User: Which surface of the target does this binder cover? The target is a GNAT family N-acetyltransferase from Spirochaetales, possibly a single domain of it, and the binder is a 66-residue minibinder.

Target: MEFKIIENPDVVAVNEIRDRLRAYNKEFWEEKTKVQYSLTACENECLAGGIIFSLFGQWLEIEFFWVDQEFRFRGIGSELLRKTEAFAKDNGCKTSVVNTMSFQAKPFYEKHGYTVKYTQNNYPKTSSRYYLEKSLE

Starting design: NLLDKYLWRYYLDLGIYYLSWYNIVLHFGDKKYTEDDLEYYKQKSKKNLEIAKKYGEVPKAYFKFQ

The predicted pose of the binder on its target:
Amino acid sequence: MEFKIIENPDVVAVNEIRDRLRAYNKEFWEEKTKVQYSLTACENECLAGGIIFSLFGQWLEIEFFWVDQEFRFRGIGSELLRKTEAFAKDNGCKTSVVNTMSFQAKPFYEKHGYTVKYTQNNYPKTSSRYYLEKSLE
Amino acid sequence: NLLDKYLWRYYLDLGIYYLSWYNIVLHFGDKKYTEDDLEYYKQKSKKNLEIAKKYGEVPKAYFKFQ
Repeated sequence: MEFKIIENPDVVAVNEIRDRLRAYNKEFWEEKTKVQYSLTACENECLAGGIIFSLFGQWLEIEFFWVDQEFRFRGIGSELLRKTEAFAKDNGCKTSVVNTMSFQAKPFYEKHGYTVKYTQNNYPKTSSRYYLEKSLE
Repeated sequence: NLLDKYLWRYYLDLGIYYLSWYNIVLHFGDKKYTEDDLEYYKQKSKKNLEIAKKYGEVPKAYFKFQ
């Protein structure tokens, strides 16, 4: 048996492993499609902020979330989050999940009813990464 | 030594905590927040990070305030 570690493997090699795993798992997935969405806030053709999220079965997964500092102090972040949660709930989602770094937005999500479920300490080295969840029910 | 590691971790965590609040106010703050709040969180973060530096390494990135 030959074992090799390759730094920065090419995309073909990566895809072969991923595609074989996906083919093996295909019959076990009760939900076949994760659908990605964007919700943006714009003013005078200027992008003020946005949230990128996915719906997968009963889950809302928040992926990217940003508000431009030139639009600070206007509550745009809270509005984007509330609209996203409402959309997900209307589409059958029961739980929202997000991860955030210790220097990012943990208290913001906690203010909006999220609770930490898992913590990676020393991630990547001196920070922490938090996984938070909120019931949409 | 163990005391230095504890003090480093303690002040680093406080510095990161106030940094997170700075970033929250900067990007997600509502109308009740002001420029004074940004300056407050910036200075609180910076103060604790400087103390942490006395006891261990602190990544330069934590001192970047936009």

Expert: It covers the target's strand from Phe65 to Val67, the following loop around Phe73, the stretch from Ser102 to Phe108, and a loop carrying Thr126 and Ser127. Every structure and effect described here is predicted, and none rests on a binding measurement.

User: Each step alters the working design, meaning the best one so far. What does the replacement R9I do?

Expert: Arg9, in the binder's first helix, hydrogen-bonds to the backbone of target Thr126. Isoleucine is expected to reduce affinity greatly. The variant cannot be placed reliably on the target, perhaps because a hydrocarbon side chain cannot supply that bond.

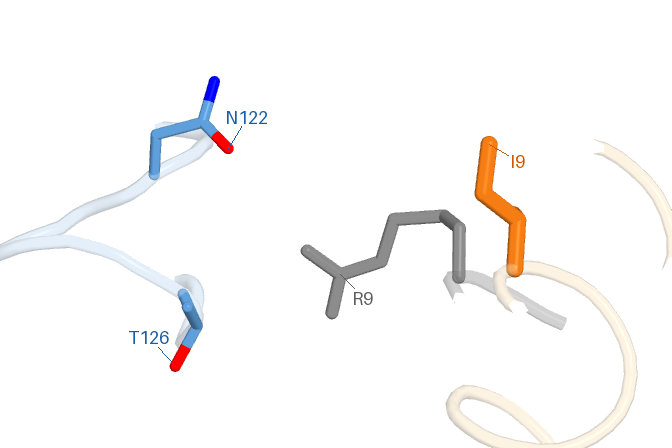
R9I beside target Asn122 and Thr126, with the old side chain gray, the new one orange and target residues blue. Dashes in these pictures mark polar contacts in a single prediction; only those that persist from model to model count as bonds in the text.

User: What about L38F?

Expert: Leu38, in the binder's second helix, rests against target Phe73. A large reduction in affinity is expected, and no dependable binding arrangement emerges. Phenylalanine is also hydrophobic, so the difficulty may be fitting its larger, rigid ring.

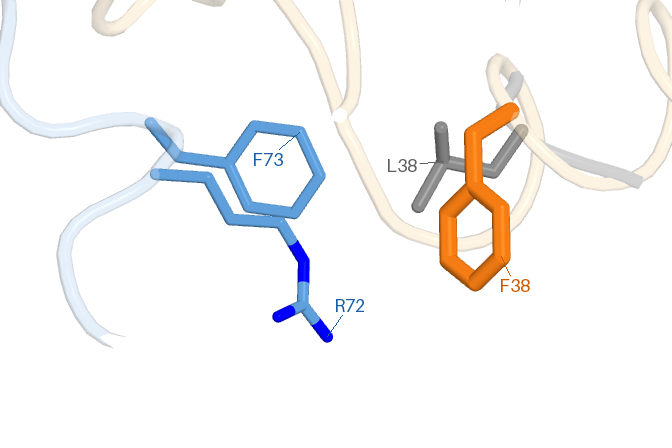
L38F with target Arg72 and Phe73.

User: How does R9G fare?

Expert: This removes the binder side chain that bonds to the target's Thr126 backbone, and it is expected to reduce affinity sharply. The binder's position becomes uncertain. Glycine cannot reach across to the target and may also loosen the helix.

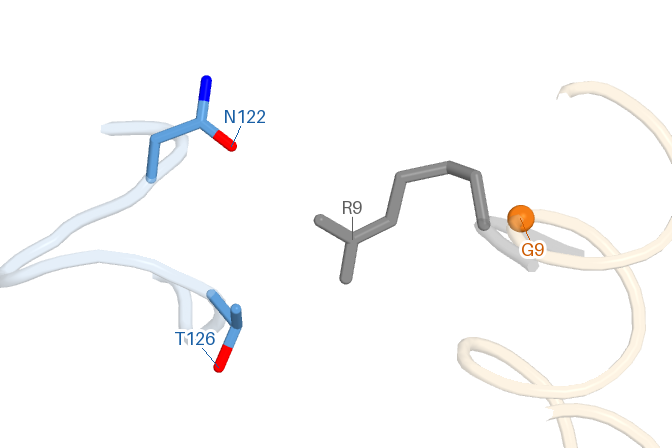
R9G near target Asn122 and Thr126.

User: And R9E?

Expert: Here the arginine bonded to target Thr126 gives way to an acid. Affinity is expected to fall steeply, with no trustworthy complex to inspect. Glutamate, like isoleucine and glycine, lacks a side-chain hydrogen-bond donor, which suggests a common cause.

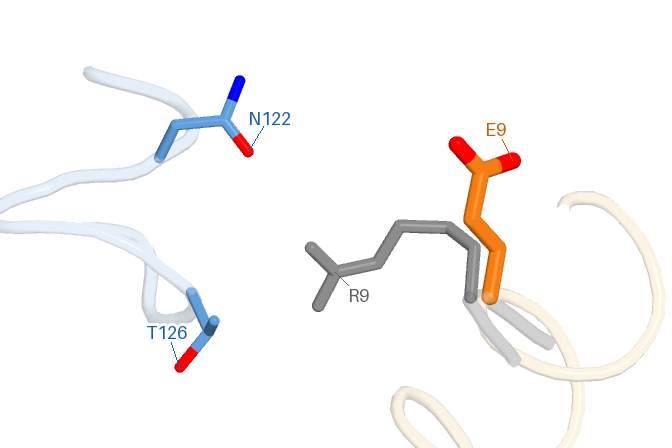
R9E alongside target Asn122 and Thr126.

User: What happens with L12R?

Expert: Leu12, in the binder's first helix, lies against target Thr126. This replacement is expected to reduce affinity substantially. The new contacts are unresolved, but a long, charged side chain plausibly suits this close contact less well than leucine.

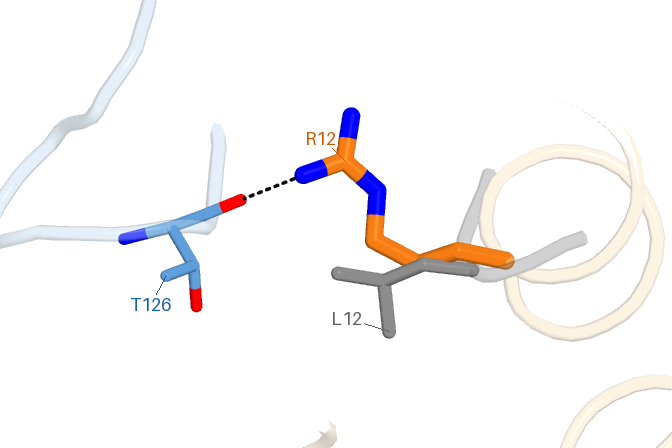
L12R next to target Thr126.

User: What does W8T do?

Expert: Binder Trp8, a helical turn earlier, also touches target Thr126. Affinity is expected to stay about the same, and the replacement is not kept. Threonine makes no consistent target contact, suggesting that the large ring contributes little.

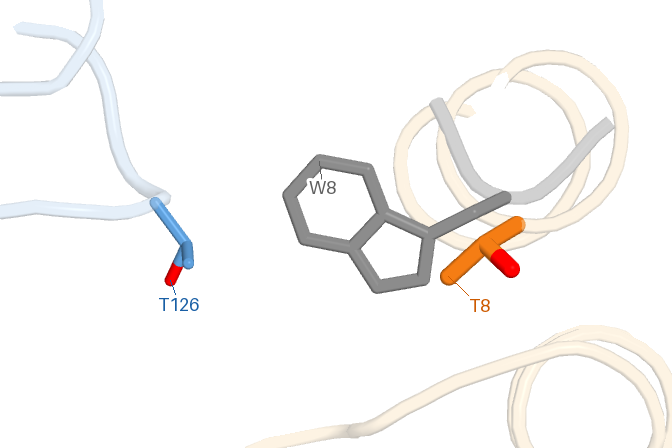
W8T with target Thr126.

User: How about E35S?

Expert: Glu35, in the binder's second helix, forms a salt bridge with target Arg72 and leans on target Phe73. Serine is expected to reduce affinity, though less drastically than the earlier losses. The binding geometry is left in doubt. A short, neutral side chain would presumably give up the charge pairing.

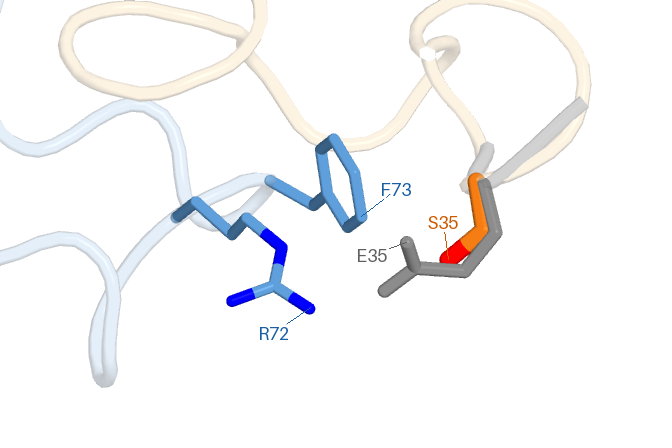
E35S beside target Arg72 and Phe73.

User: And its neighbor, T34V?

Expert: Binder Thr34, in the loop before the second helix, only grazes target Phe73. The expected reduction in affinity is large, and the variant has no clear placement. So slight a contact does not explain this. Threonine's hydroxyl may cap the start of the helix, which valine cannot do.

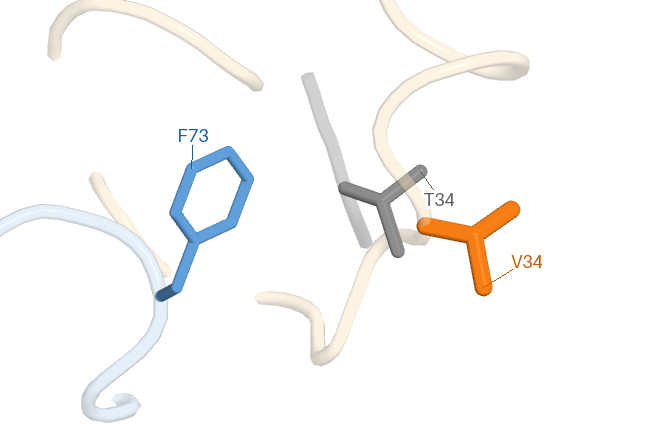
T34V near target Phe73.

User: What comes of Y62K?

Expert: Tyr62, in a loop near the binder's end, hydrogen-bonds to target Thr126 and Ser127, including the latter's backbone. Lysine is expected to reduce affinity severely. Its contacts cannot be assigned with confidence, but a flexible amine is probably a poor substitute for a hydroxyl held on a rigid ring.

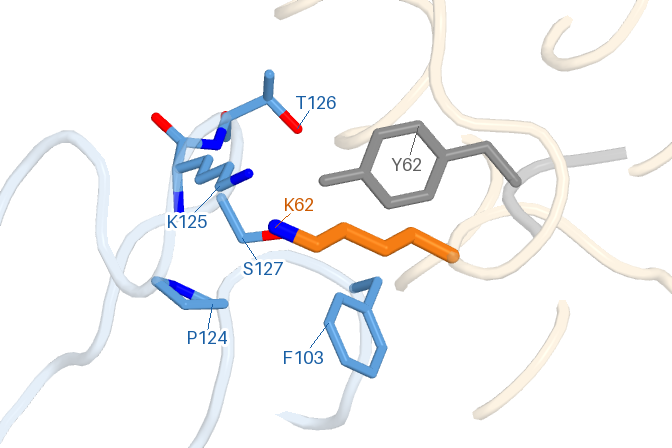
Y62K, laid onto the earlier design's pose, with target Phe103, Pro124, Lys125, Thr126 and Ser127.

User: What about N23D?

Expert: Asn23, in the binder's first helix, hydrogen-bonds to the backbone of target Phe103. Much lower affinity is expected, and the predictions settle on no reliable complex. Aspartate has nearly the same shape, so the likely cause is the lost amide donor or the added negative charge.

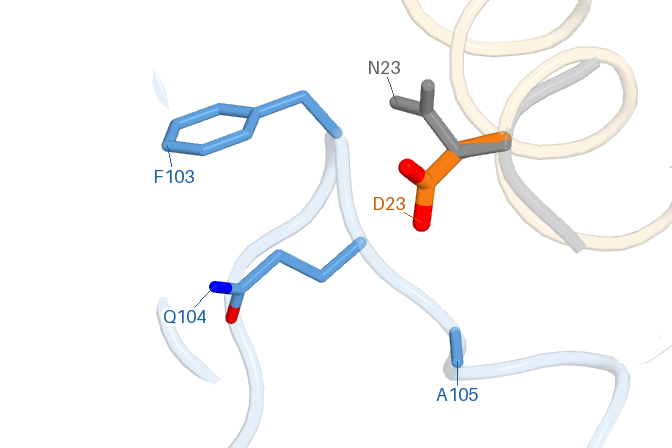
N23D with target Phe103, Gln104 and Ala105.

User: How does K31I turn out?

Expert: Binder Lys31, in the loop after the first helix, bonds backbone to backbone with target Phe73 and lies along target Arg74. This step is expected to reduce affinity. Where the variant sits is unclear. Isoleucine branches close to the backbone and might disturb the loop shape behind that pairing.

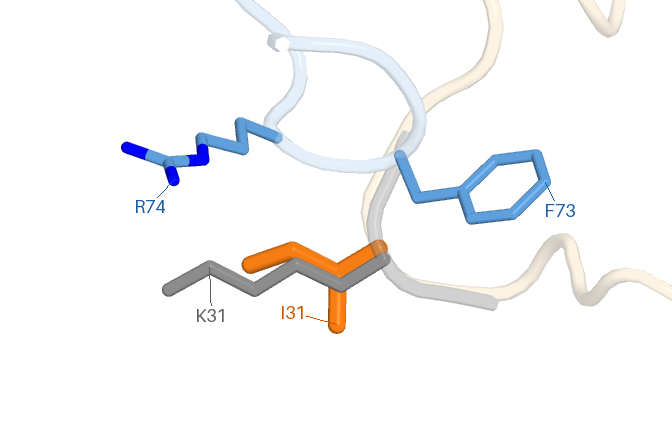
K31I beside target Phe73 and Arg74.

User: And L12N?

Expert: This returns to the binder leucine resting on target Thr126. Asparagine is expected to reduce affinity, less severely than arginine, and the starting sequence remains the working design. Again the binder cannot be positioned confidently. Both results suggest a preference for a nonpolar side chain here.

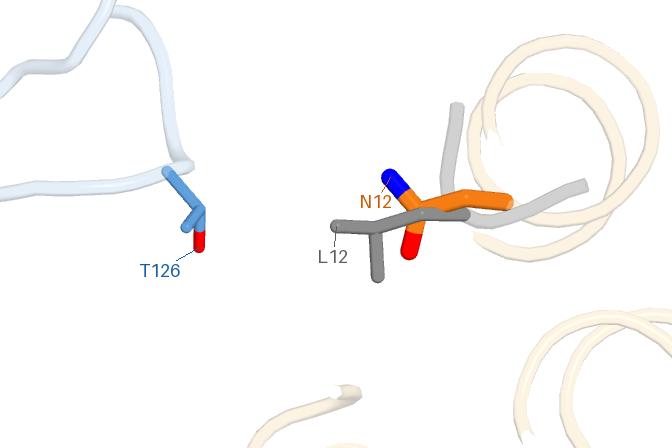
L12N next to target Thr126.

User: What does Y33F do?

Expert: Tyr33, in the loop between the binder's first and second helices, sits against target Phe73. Phenylalanine is expected to enhance affinity, so Y33F joins the working design. Phe33 keeps the same partner, and the contacts alone do not explain the gain. Possibly the ring does the useful work, while the hydroxyl is costly to shield from water.

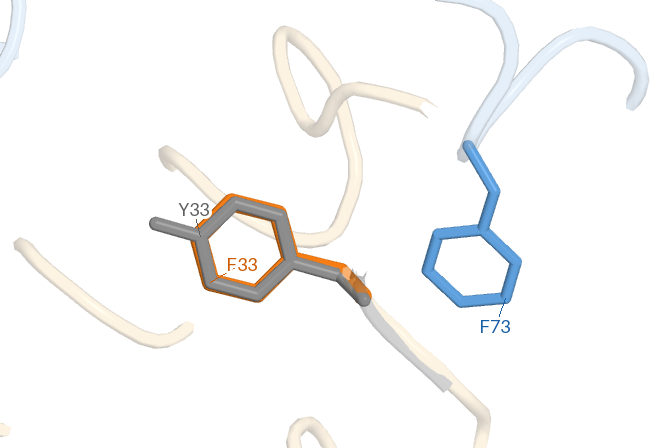
Y33F with target Phe73.

User: On that background, what about I16Y?

Expert: Ile16, in the binder's first helix, contacts target Ser102 and Phe103. Expected affinity is essentially unchanged, so isoleucine stays. Tyr16 keeps those contacts, reaches target Thr126 and Ser127, and hydrogen-bonds to Thr126. However, binder Pro59 loses its contact with Thr126, and binder Tyr62 loses its bonds to Thr126 and the Ser127 backbone. The gains and losses appear to cancel.

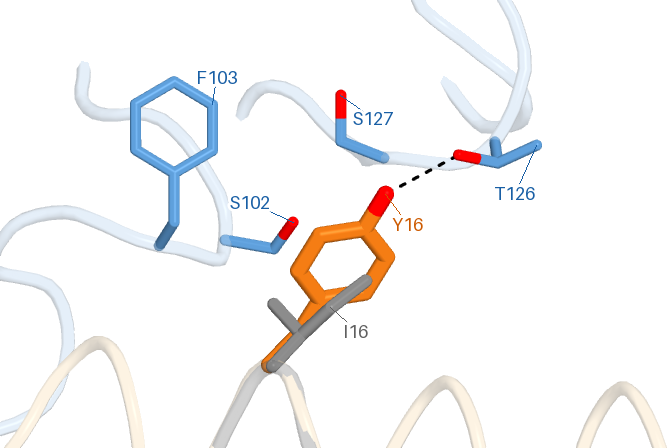
I16Y among target Ser102, Phe103, Thr126 and Ser127.

User: How does H27W compare?

Expert: In the working design, His27 of the first helix touches target Trp66 and hydrogen-bonds to the target's Val67 backbone. Little change in affinity is expected, and histidine is retained. Trp27 rests on target Gln104 instead. Binder Leu26 and Tyr62 gain contacts with target Arg72 and Phe103 respectively, while binder Phe28 loses target Val67 and binder Asp30 loses its salt bridge to target Lys111. This looks like another even trade.

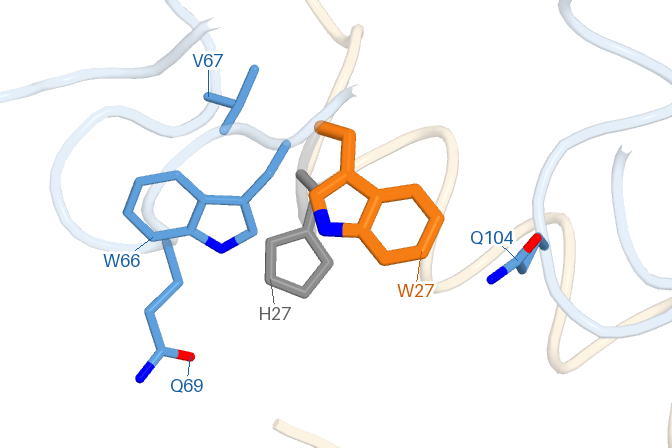
H27W with target Trp66, Val67, Gln69 and Gln104.

User: What happens with I24Y?

Expert: Ile24, in the binder's first helix, meets target Ala105, Pro107 and Phe108. This replacement is expected to enhance affinity and is carried forward. Tyr24 has the same partners, and its broad ring may cover that hydrophobic patch more fully. The explanation is tentative because other contacts move too: binder Ser20 shifts from target Phe103 to Pro107, and binder Gly29 loses its backbone bonds to target Arg74 and Gly75.

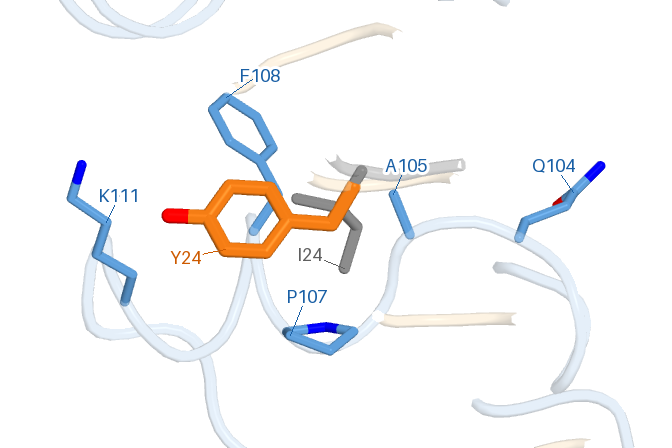
I24Y with target Gln104, Ala105, Pro107, Phe108 and Lys111.

User: What about F28E?

Expert: Phe28, at the end of the binder's first helix, now nestles among target Phe65, Trp66, Val67, Gly77, Ala105 and Phe108. Glutamate is expected to reduce affinity greatly. Of those partners it keeps only Phe108, probably because it fills this largely nonpolar pocket poorly and its charge is costly to bury.

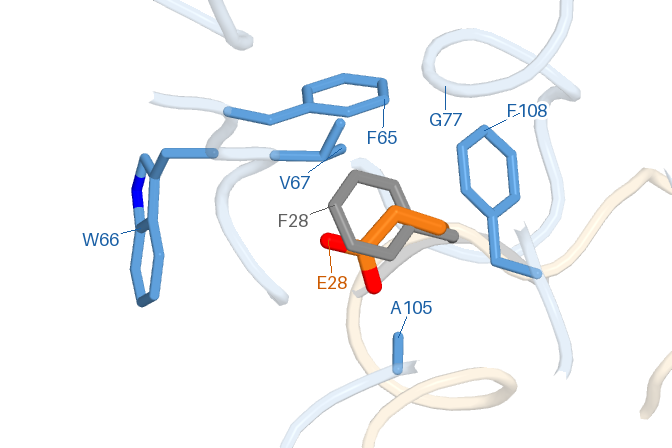
F28E amid target Phe65, Trp66, Val67, Gly77, Ala105 and Phe108.

User: And F28N?

Expert: The same binder ring, seated between the target's strand and Phe108, becomes a neutral amide. Expected affinity drops far below that of the working design, so Phe28 stays. Asn28 also touches only target Phe108. Charge alone therefore seems insufficient to explain both results, which point to the loss of hydrophobic bulk.

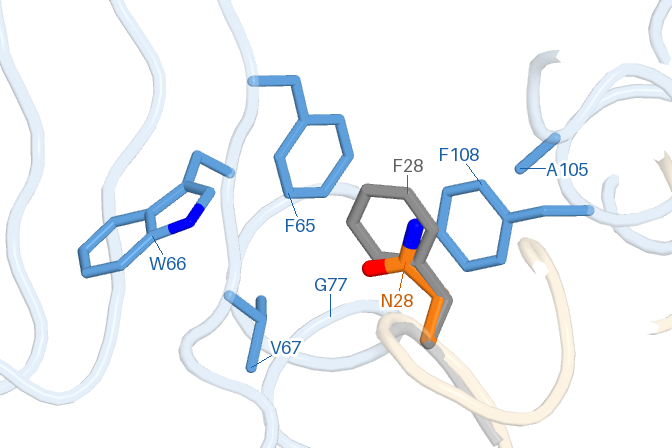
F28N amid target Phe65, Trp66, Val67, Gly77, Ala105 and Phe108.

User: Which design is best overall?

Expert: The one carrying Y33F and I24Y. Together they are expected to enhance affinity greatly over the start, and the interface is predicted with confidence.

Final design: NLLDKYLWRYYLDLGIYYLSWYNYVLHFGDKKFTEDDLEYYKQKSKKNLEIAKKYGEVPKAYFKFQ

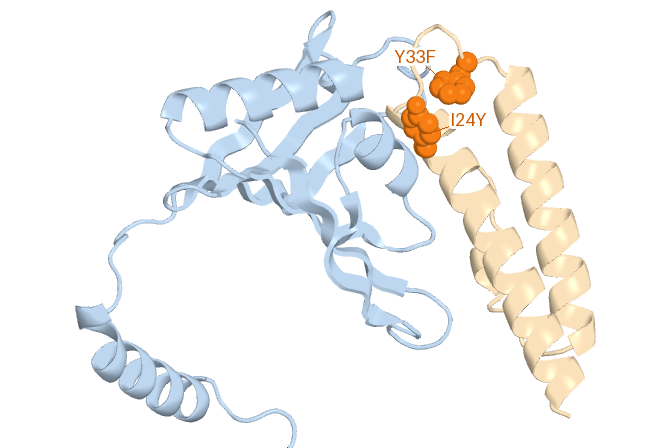
The whole final complex, with the target pale blue, the binder pale orange and the changed side chains, Tyr24 and Phe33, as orange spheres.

User: What does this target want from a binder?

Expert: The predictions favor aromatic side chains on its hydrophobic patches: binder Phe28 in the pocket lined by target Phe65, Trp66, Val67 and Phe108, binder Tyr24 over target Ala105, Pro107 and Phe108, and binder Phe33 against target Phe73. Leucine is preferred to the alternatives tried at binder positions 12 and 38.

Around these, they favor well-placed polar groups. Binder Arg9 and Asn23 offer hydrogen bonds to the target backbone at Thr126 and Phe103, binder Tyr62 bonds to target Thr126 and Ser127, and binder Glu35 pairs with target Arg72. They also favor keeping binder Lys31 and Thr34, possibly for the shape of their loop.

Binder positions 8, 16 and 27 each tolerate the one replacement tried, though larger rings at 16 and 27 only exchange some contacts for others. The changes to avoid, by these predictions, are removing the hydrogen-bond donors at 9 and 23, swapping Tyr62 for lysine, dropping the acid at 35, enlarging Leu38 to a ring, and putting polar or charged side chains at 12 or 28.